A tyrosine on one of the target's helices sat at the heart of this site, cradled by side chains from the starting nanobody. Beside it ran a strand and a greasy patch of phenylalanine, methionine and leucine. The target was a response regulatory domain-containing protein from Donghicola, possibly just one domain of it.

Target sequence: MTAINADDRSPSGKETVTLLVVEDDVVDQEIVKRSFKRADLAHPLVFANNGLEALKIMRGEKPDVSLQEPYMVLLDLNMPVMDGFEMLDEMRKDEKLQDKVVFVLSTSDDDRDVKRAYASGISGYIQKGNIAEGFSAATKMLSSYGDVVIFP

Starting nanobody: QVQLVESGGGSVQAGGSLRLSCAASGVTFGILGMGWFRQAPGKQREFVAAIQLFLDTTYYADSVKGRFTITRDNAKNTMYLQMDSLKPEDTAVYYCNAIQALGGGRSKRYWGQGTQVTVSS

In silico complex, binder last:
């Protein structure tokens, strides 16, 4: 029987966590899709083209896009409308969003971006050239510890 | 609940070394990463180093790269910060930090109480 436990809105242990992918570049969006398919990762993907759109989706303020709980965020920091750091800051101020798992995609491990991302409470950082390997490692760890487990 | 216990702080002369430890206890499954931040008097808390446990990768602030090394003990949820070639500018309270996945796409960040590092000229 599938049940949501009393202190967690997570679905049953057979569910896959949805990924909200915040990425402005259509080519990079396609790379994410293909990386997940190639790695045999069946997570549903919802795309946002910038930080502002992502926040609207997360807050239920964009009626043509459905974002089903549970979800995690995959965030490209380099975006023109609202950069990823501004989005992270807004999420951490929002009581409903402050505890969402966020993995950051970046083209480099530049200490400035890493420093700022960790200060903003990210859950992990994955280089774009290593998307499939990074996500496979992260999702295996998360699947082992609780993102897909129903508690009585 | 995750508890973080820091140790290894102290006073040392410039050019010296210290090794900080951060032991995680309690409900420690799902820890995605651990790291160190520091705060000098009158300044904002700043990032020092981090290790991602799911990829076993490390990151360092520019100001400590090449001098500090973050490592972990695979047998325990314990993280270390080896600090070599210490400078007076490294004087600060050092805070350990961990990020734990809670399930349902959520996580929680935990902080230690800090350990003082003082580097004299």
């Amino acid at each position: 029987m599938t049940a949501i436990n009393a202190d967690d809105r997570s679905p049953s242990g057979k569910e896959t966590v949805t990924l909200l992918v915040v990425e402005d570049d259509v080519v990079d969006q396609e790379i994410v899709k293909r990386s997940f398919k190639r790695a045999d990762l069946a997570h549903p993907l919802v795309f946002a083209n910038n930080g502002l759109e992502a926040l609207k989706i997360m807050r239920g303020e964009k009626p043509d896009v459905s974002l089903q709980e549970p979800y995690m965020v995959l965030l490209d920091l380099n975006m023109p409308v609202m950069d990823g750091f501004e989005m992270l800051d807004e999420m951490r101020k929002d009581e409903k969003l402050q505890d969402k798992v966020v993995f950051v995609l970046s083209t480099s491990d530049d200490d400035r971006d890493v420093k700022r991302a960790y200060a903003s409470g990210i859950s992990g950082y994955i280089q774009k050239g290593n998307i499939a390997e990074g996500f496979s490692a992260a999702t295996k760890m998360l699947s082992s510890y609780g993102d897909v487990v129903i508690f009585p | 609940q995750v508890q973080l216990v820091e140790s290894g702080g102290g006073s040392v002369q410039a050019g010296g070394s210290l090794r900080l430890s951060c032991a995680a206890s309690g409900v420690t499954f799902g820890i995605l990463g651990m790291g160190w931040f520091r705060q000098a008097p009158g300044k904002q808390r700043e990032f020092v180093a981090a290790i991602q446990l799911f990829l076993d990768t490390t990151y360092y602030a520019d100001s400590v790269k090449g001098r500090f090394t973050i490592t972990r003990d695979n047998a325990k949820n314990t993280m270390y910060l080896q600090m070599d070639s210490l400078k007076p500018e490294d004087t600060a309270v050092y805070y350990c930090n961990a990020i734990q996945a809670l399930g349902g796409g959520r996580s929680k960040r935990y902080w230690g109480q800090g350990t003082q590092v003082t580097v004299s000229s």

All the structures and changes in binding described here came from computation, not measurement. Residues are numbered sequentially along each chain, not by an antibody scheme, and every substitution was made in the binder.

That tyrosine was the target's Tyr118, met by the binder's Phe37, Phe47, Ala50, Gln52 and Tyr59. Of the binding loops, CDR2 reached into the greasy patch, while CDR3 made backbone hydrogen bonds with the target's Asp99 and Val101. This design was the first running best.

The first variant carried Q52D/R106G. In CDR2, Gln52 had hydrogen-bonded to the target's Tyr118 and Tyr125 backbone, while Arg106 in CDR3 had formed a salt bridge with the target's Asp99. Predicted engagement was severely impaired, and no reliable pose emerged. Aspartate is shorter than glutamine and normally cannot donate a hydrogen bond, and glycine cannot form a salt bridge, so either could have been responsible.

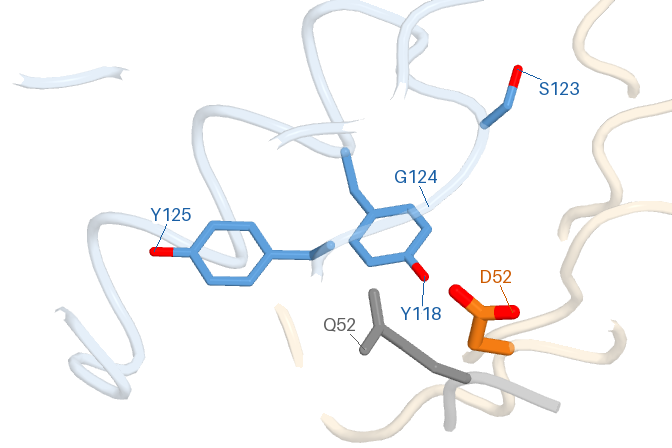
Q52D beside target Tyr118 and Tyr125, with the old side chain gray, the new one orange and target residues blue. Each close-up shows one of several predicted models, with close polar atoms joined by dashes; a bond that most other predictions lack is treated as absent in the text.

I99V/G104R/S107D altered CDR3, where Ile99 had rested on the target's Ser123, Gly104 had skimmed the region around its Pro70, and Ser107 had bonded to its Asp99 backbone. The variant was expected to fall short of the running best. It docked differently, with Asp107 pairing with target Lys128, Arg104 near the like-charged target Arg112, and Val99 lacking a steady partner. The new charges may have suited the original site poorly.

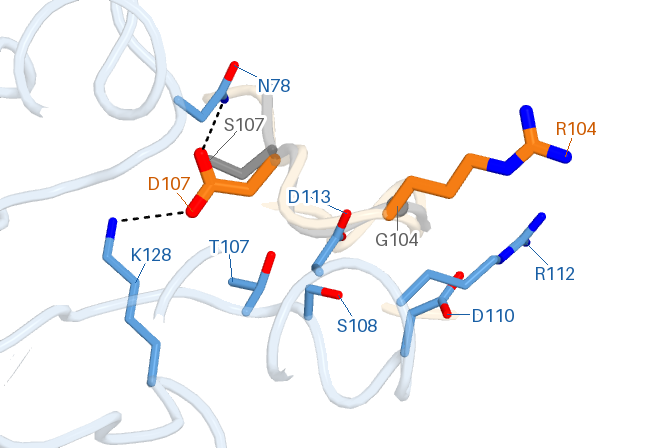
S107D and G104R near target Asn78, Arg112 and Lys128, with the old binder laid onto the new pose.

L102R/G105S/S107T stayed in that loop. Leu102 had no regular partner, but Gly105 and Ser107 made the backbone bonds to target Val101 and Asp99. Modelled binding appeared greatly diminished, leaving the binder's position uncertain. Perhaps the new side chains disturbed the loop shape those bonds required.

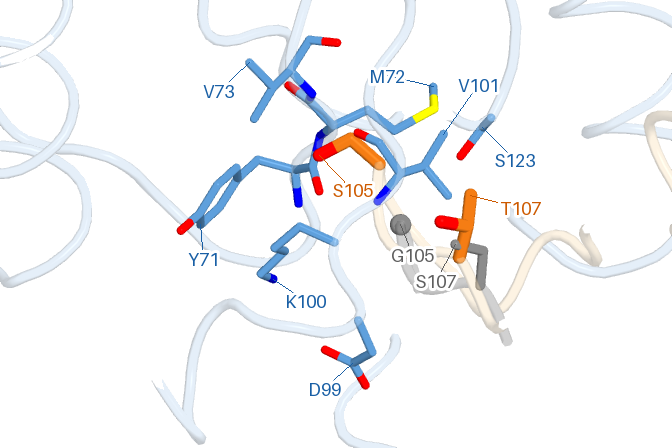
G105S and S107T near target Asp99 and Val101, laid onto the earlier pose.

Q52S/R109L replaced the glutamine beside target Tyr118 and an arginine bonded to that tyrosine's backbone. Engagement was predicted to suffer badly, and the complex could not be modelled with confidence. Serine probably could not reach as far as glutamine, and leucine's side chain offers no hydrogen bond.

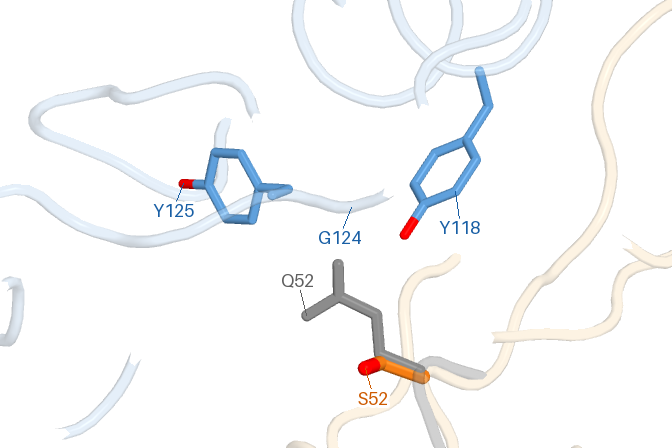
Q52S beside target Tyr118, Gly124 and Tyr125, laid onto the earlier pose.

In F29S/G103S, CDR1 gave up a ring that lay against target Tyr145, and CDR3 a glycine that grazed target Gly146. This design was expected to roughly equal the running best and was not kept. Ser29 still touched the tyrosine and Ser103 found no lasting contact, suggesting that the ring was dispensable.

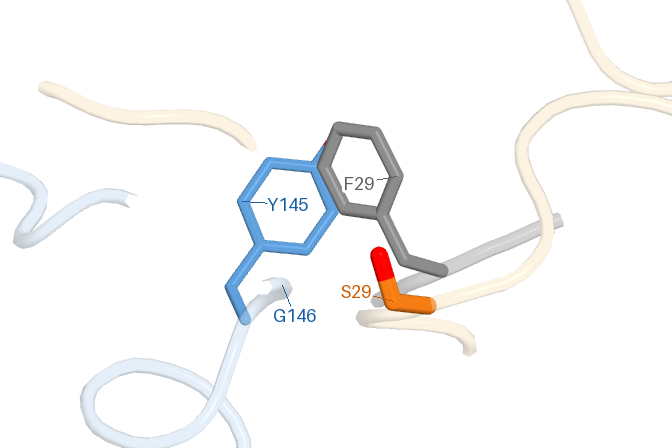
F29S next to target Tyr145 and Gly146.

F29S/G105L/R106K removed the same ring and changed the residues that had bonded to target Val101 and Asp99. Binding appeared enhanced in the prediction, making this the running best. Leu105 kept the backbone bond and nestled against target Val17, Pro70, Tyr71, Met72 and Val148, while Lys106 touched Asp99 without the salt bridge. Covering that largely nonpolar surface plausibly helped, although the substitutions arrived together.

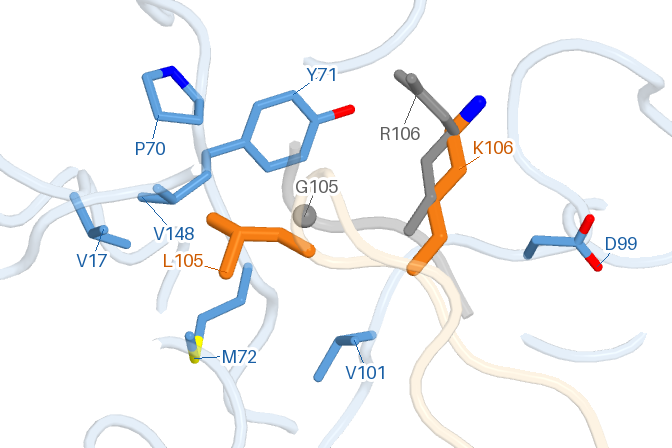
G105L and R106K among target Val17, Pro70, Tyr71, Met72 and Asp99.

F54L/L55I turned to CDR2. Phe54 had sat among the target's Phe103, Ala137, Ala138 and Met141, with Leu55 against its Gly134. Predicted engagement dropped sharply, and no dependable pose remained. Leucine may have underfilled the greasy patch, or isoleucine's branch near the backbone may have strained the loop.

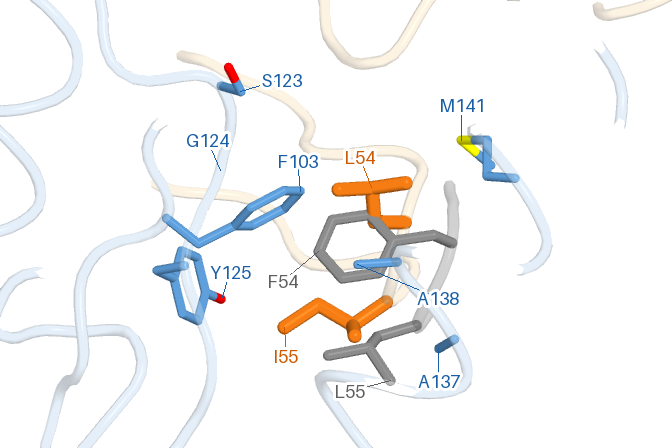
F54L and L55I near target Phe103, Ala137, Ala138 and Met141.

G104W/S107A replaced a glycine whose backbone now bonded to target Asp147 and a serine bonded to target Asp99 and Ser123. The variant was expected to surpass the running best and took its place. Trp104 only brushed target Pro70 and Tyr145, and Ala107 kept just the backbone bond to Asp99. Farther away, CDR1 gained packing on target Ile150 and backbone bonds to target Ser144 and Gly146. Any benefit may therefore have been indirect.

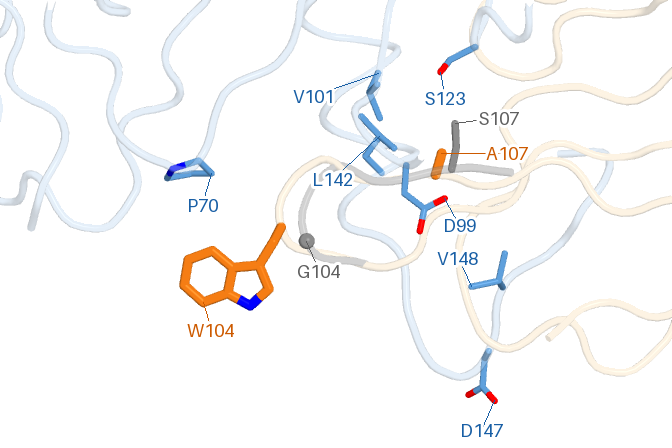
G104W and S107A near target Pro70, Asp99, Ser123 and Asp147.

L105A trimmed the leucine lying on target Val17, Pro70, Tyr71 and Met72. Modelled binding appeared enhanced, and this became the running best. Ala105 retained Pro70, Tyr71 and the backbone bond to Val101, while the neighboring Trp104 settled onto target Ser10 and Val17. The smaller side chain probably made room for its neighbor, so leucine's bulk seemed unnecessary.

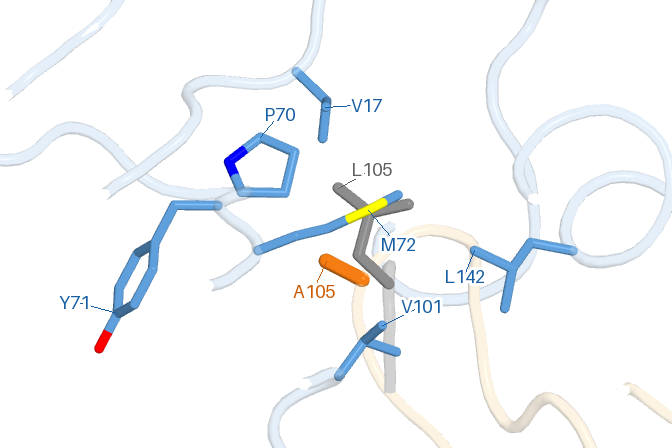
L105A beside target Val17, Pro70, Tyr71 and Val101.

Y59I/W104L exchanged aromatic residues for aliphatic ones. Tyr59 had touched target Val114 and Tyr125, and Trp104 had spread over target Asp8 to Pro11, Val17 and Pro70. Engagement was predicted to improve, and the pair was carried into a new running best. Ile59 added contacts with target Asp109, Lys115 and Tyr118, while Leu104 rested on target Val17 and Ser143. The binder's Asp62 also gained a salt bridge to Lys115. A closer fit against the helix may explain the result, though neither substitution was tested alone.

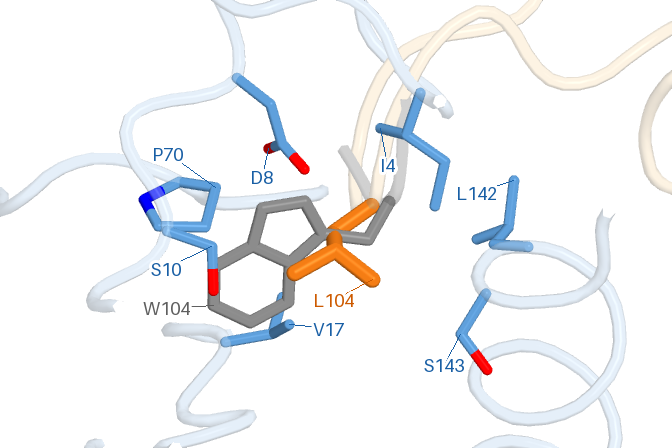
W104L among target Asp8, Ser10, Val17, Pro70 and Ser143.

A50S/L55I changed an alanine against target Tyr118 and the leucine against target Gly134. The design was expected to fall far short of the running best. Ser50 stayed on the tyrosine, but Ile55 left Gly134 and scarcely reached target Tyr125, and CDR1 lost its contacts with target Ser144, Gly146 and Ile150. This second setback involving L55I cast suspicion on isoleucine, although burying serine's hydroxyl could also have been costly.

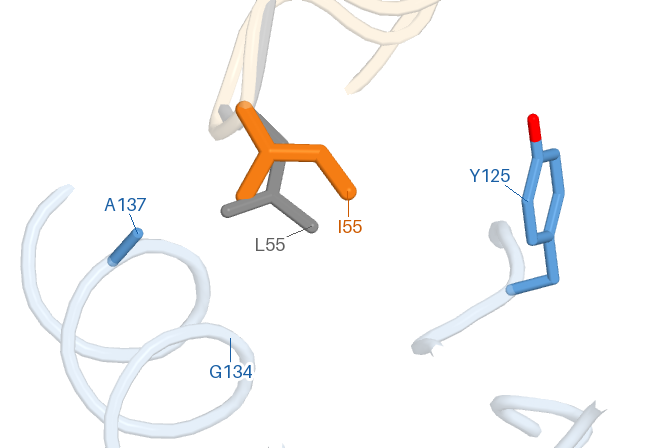
L55I near target Tyr125, Gly134 and Ala137.

In T57R/I99L, the outgoing threonine had lightly touched target Asp109 and Tyr125, and the isoleucine had leaned on target Ser123. Binding appeared diminished in the model. Arg57 lay on Tyr125 and hydrogen-bonded to target Gln127, and Leu99 kept Ser123, but the same CDR1 contacts disappeared. The local contacts did not explain the decline.

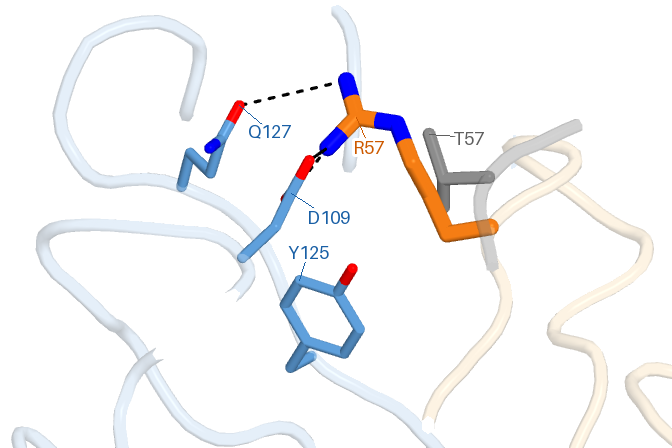
T57R near target Asp109, Tyr125 and Gln127.

G30R/Q52F put large side chains in place of a glycine bonded to the target's Ser144 backbone and the glutamine bonded to its Tyr125 backbone. Predicted engagement was badly impaired, with no trustworthy pose. Phenylalanine could not replace glutamine's hydrogen bond, and arginine may have crowded CDR1.

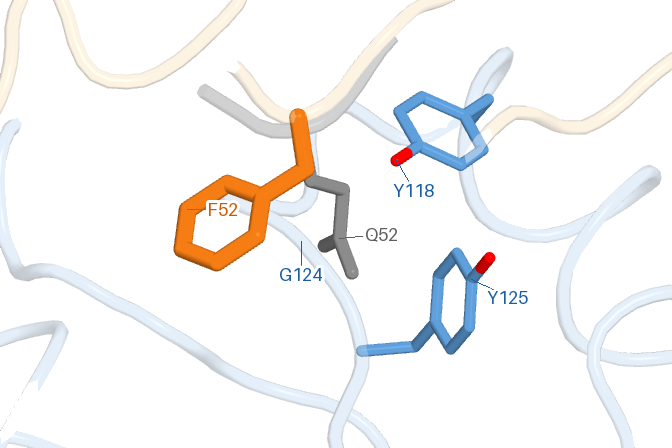
Q52F beside target Tyr118, Gly124 and Tyr125, laid onto the earlier pose.

S29A/Q52L/I99L changed a serine hovering near target Tyr145, that same glutamine, and the isoleucine on target Ser123. The variant was expected to trail the running best by a wide margin, and its placement was uncertain. Leucine approaches glutamine in size but lacks its amide, again pointing to the hydrogen bond without isolating it.

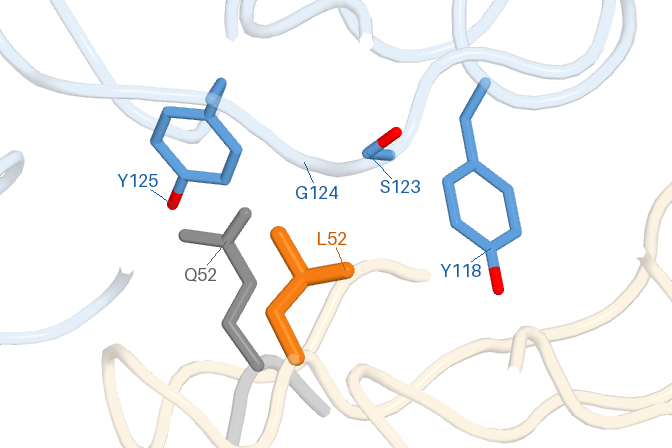
Q52L beside target Tyr118, Ser123 and Tyr125.

L53V/L104I swapped leucines that touched target Phe151 and target Val17 and Ser143, respectively. Computed binding appeared essentially unaffected, so the running best stood. Both replacements kept those partners, with Val53 adding target Ile150 and Ile104 adding target Pro70, Thr139 and Leu142. Small losses elsewhere may have offset the additions.

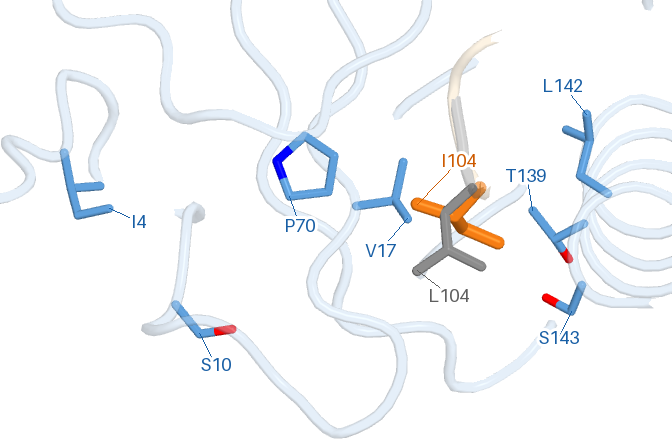
L104I among target Val17, Pro70, Thr139, Leu142 and Ser143.

I99W enlarged the side chain resting on target Ser123. Engagement was predicted to weaken. Trp99 reached target Tyr118 and hydrogen-bonded to the Ser123 backbone, but the binder shifted and CDR1 lost its contacts with target Ser144, Gly146 and Ile150. The ring was probably too large to fit without moving the rest.

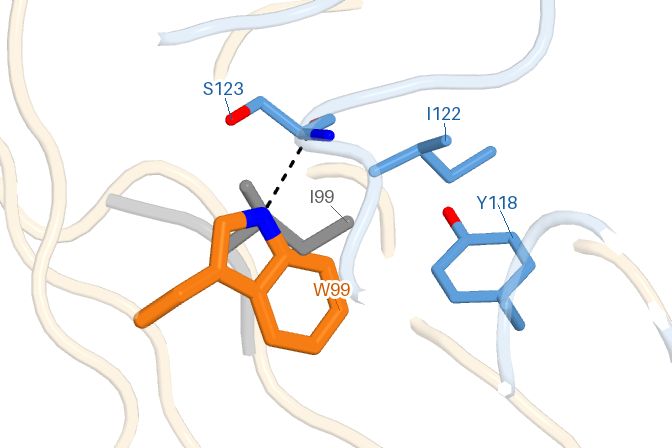
I99W beside target Tyr118, Ile122 and Ser123.

L102G removed a CDR3 side chain that by now lay against target Asp99. This design was expected to fall well below the running best, and it yielded no convincing pose. So modest a contact hardly accounted for that. Leucine may have supported the loop's shape, which flexible glycine would do poorly.

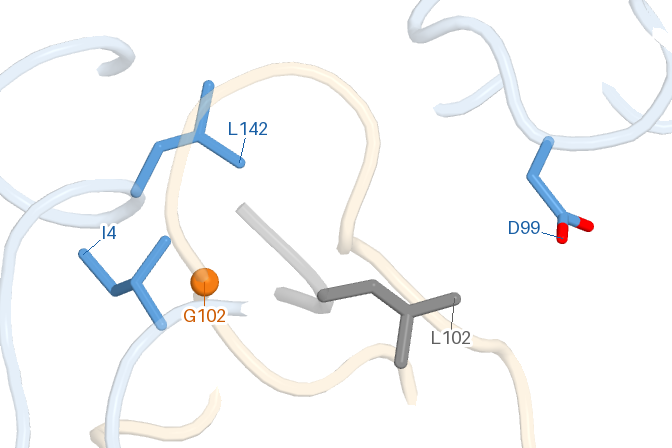
L102G near target Ile4, Asp99 and Leu142, laid onto the earlier pose.

I31Q placed a polar residue where isoleucine had just grazed target Met141 and Ile150. Predicted binding appeared about the same, and the substitution was not kept. Gln31 remained at the fringe of Met141. CDR1 lost its Ile150 packing and backbone-to-backbone bonds, though Gly30 found another bond to target Ser144. Those losses alone therefore seemed insufficient to explain the earlier declines.

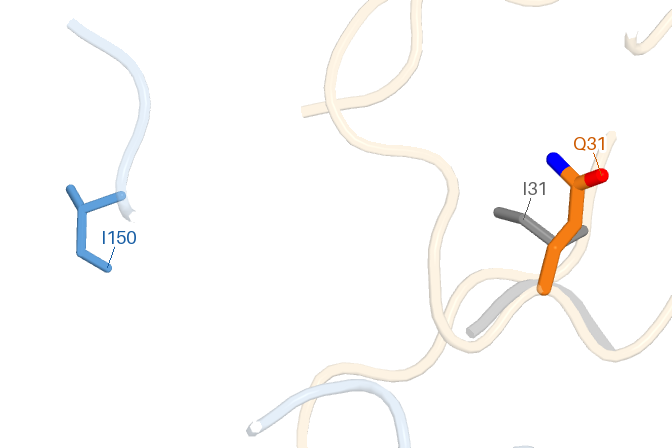
I31Q near target Ile150.

The best design overall was the one reached with Y59I/W104L. Relative to the start it carried F29S/Y59I/G104L/G105A/R106K/S107A, and it was predicted to bind far better, with a confidently modelled interface.

Final nanobody: QVQLVESGGGSVQAGGSLRLSCAASGVTSGILGMGWFRQAPGKQREFVAAIQLFLDTTIYADSVKGRFTITRDNAKNTMYLQMDSLKPEDTAVYYCNAIQALGLAKAKRYWGQGTQVTVSS

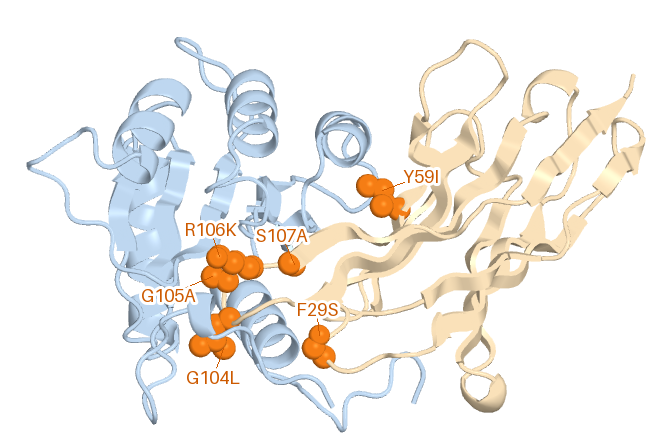
The whole final complex, with the target pale blue, the binder pale orange and side chains that differ from the start as orange spheres.

The predictions favored a binder that covered the target's Tyr118 with nonpolar side chains, here Phe37, Phe47, Ala50 and Ile59, and placed Asp62 beside the target's Lys115. In CDR2 they favored glutamine at 52 to bond to the target's Tyr125 backbone, phenylalanine at 54 for the patch around its Phe103 and Met141, and leucine at 55 against its Gly134. Every design altering these three fared far worse in the models, though always with more than one substitution.

In CDR3, the predictions favored isoleucine at 99, leucine at 102, and leucine or isoleucine at 104 against the target's Val17. Alanines at 105 and 107 were enough to carry the backbone bonds to its Val101 and Asp99. Binder positions 29, 31 and 53 looked more forgiving. The changes to avoid were tryptophan at 99, glycine at 102 and, less certainly, new charges in CDR3. Extra contacts alone did not reliably improve predicted binding, and a smaller side chain sometimes served better.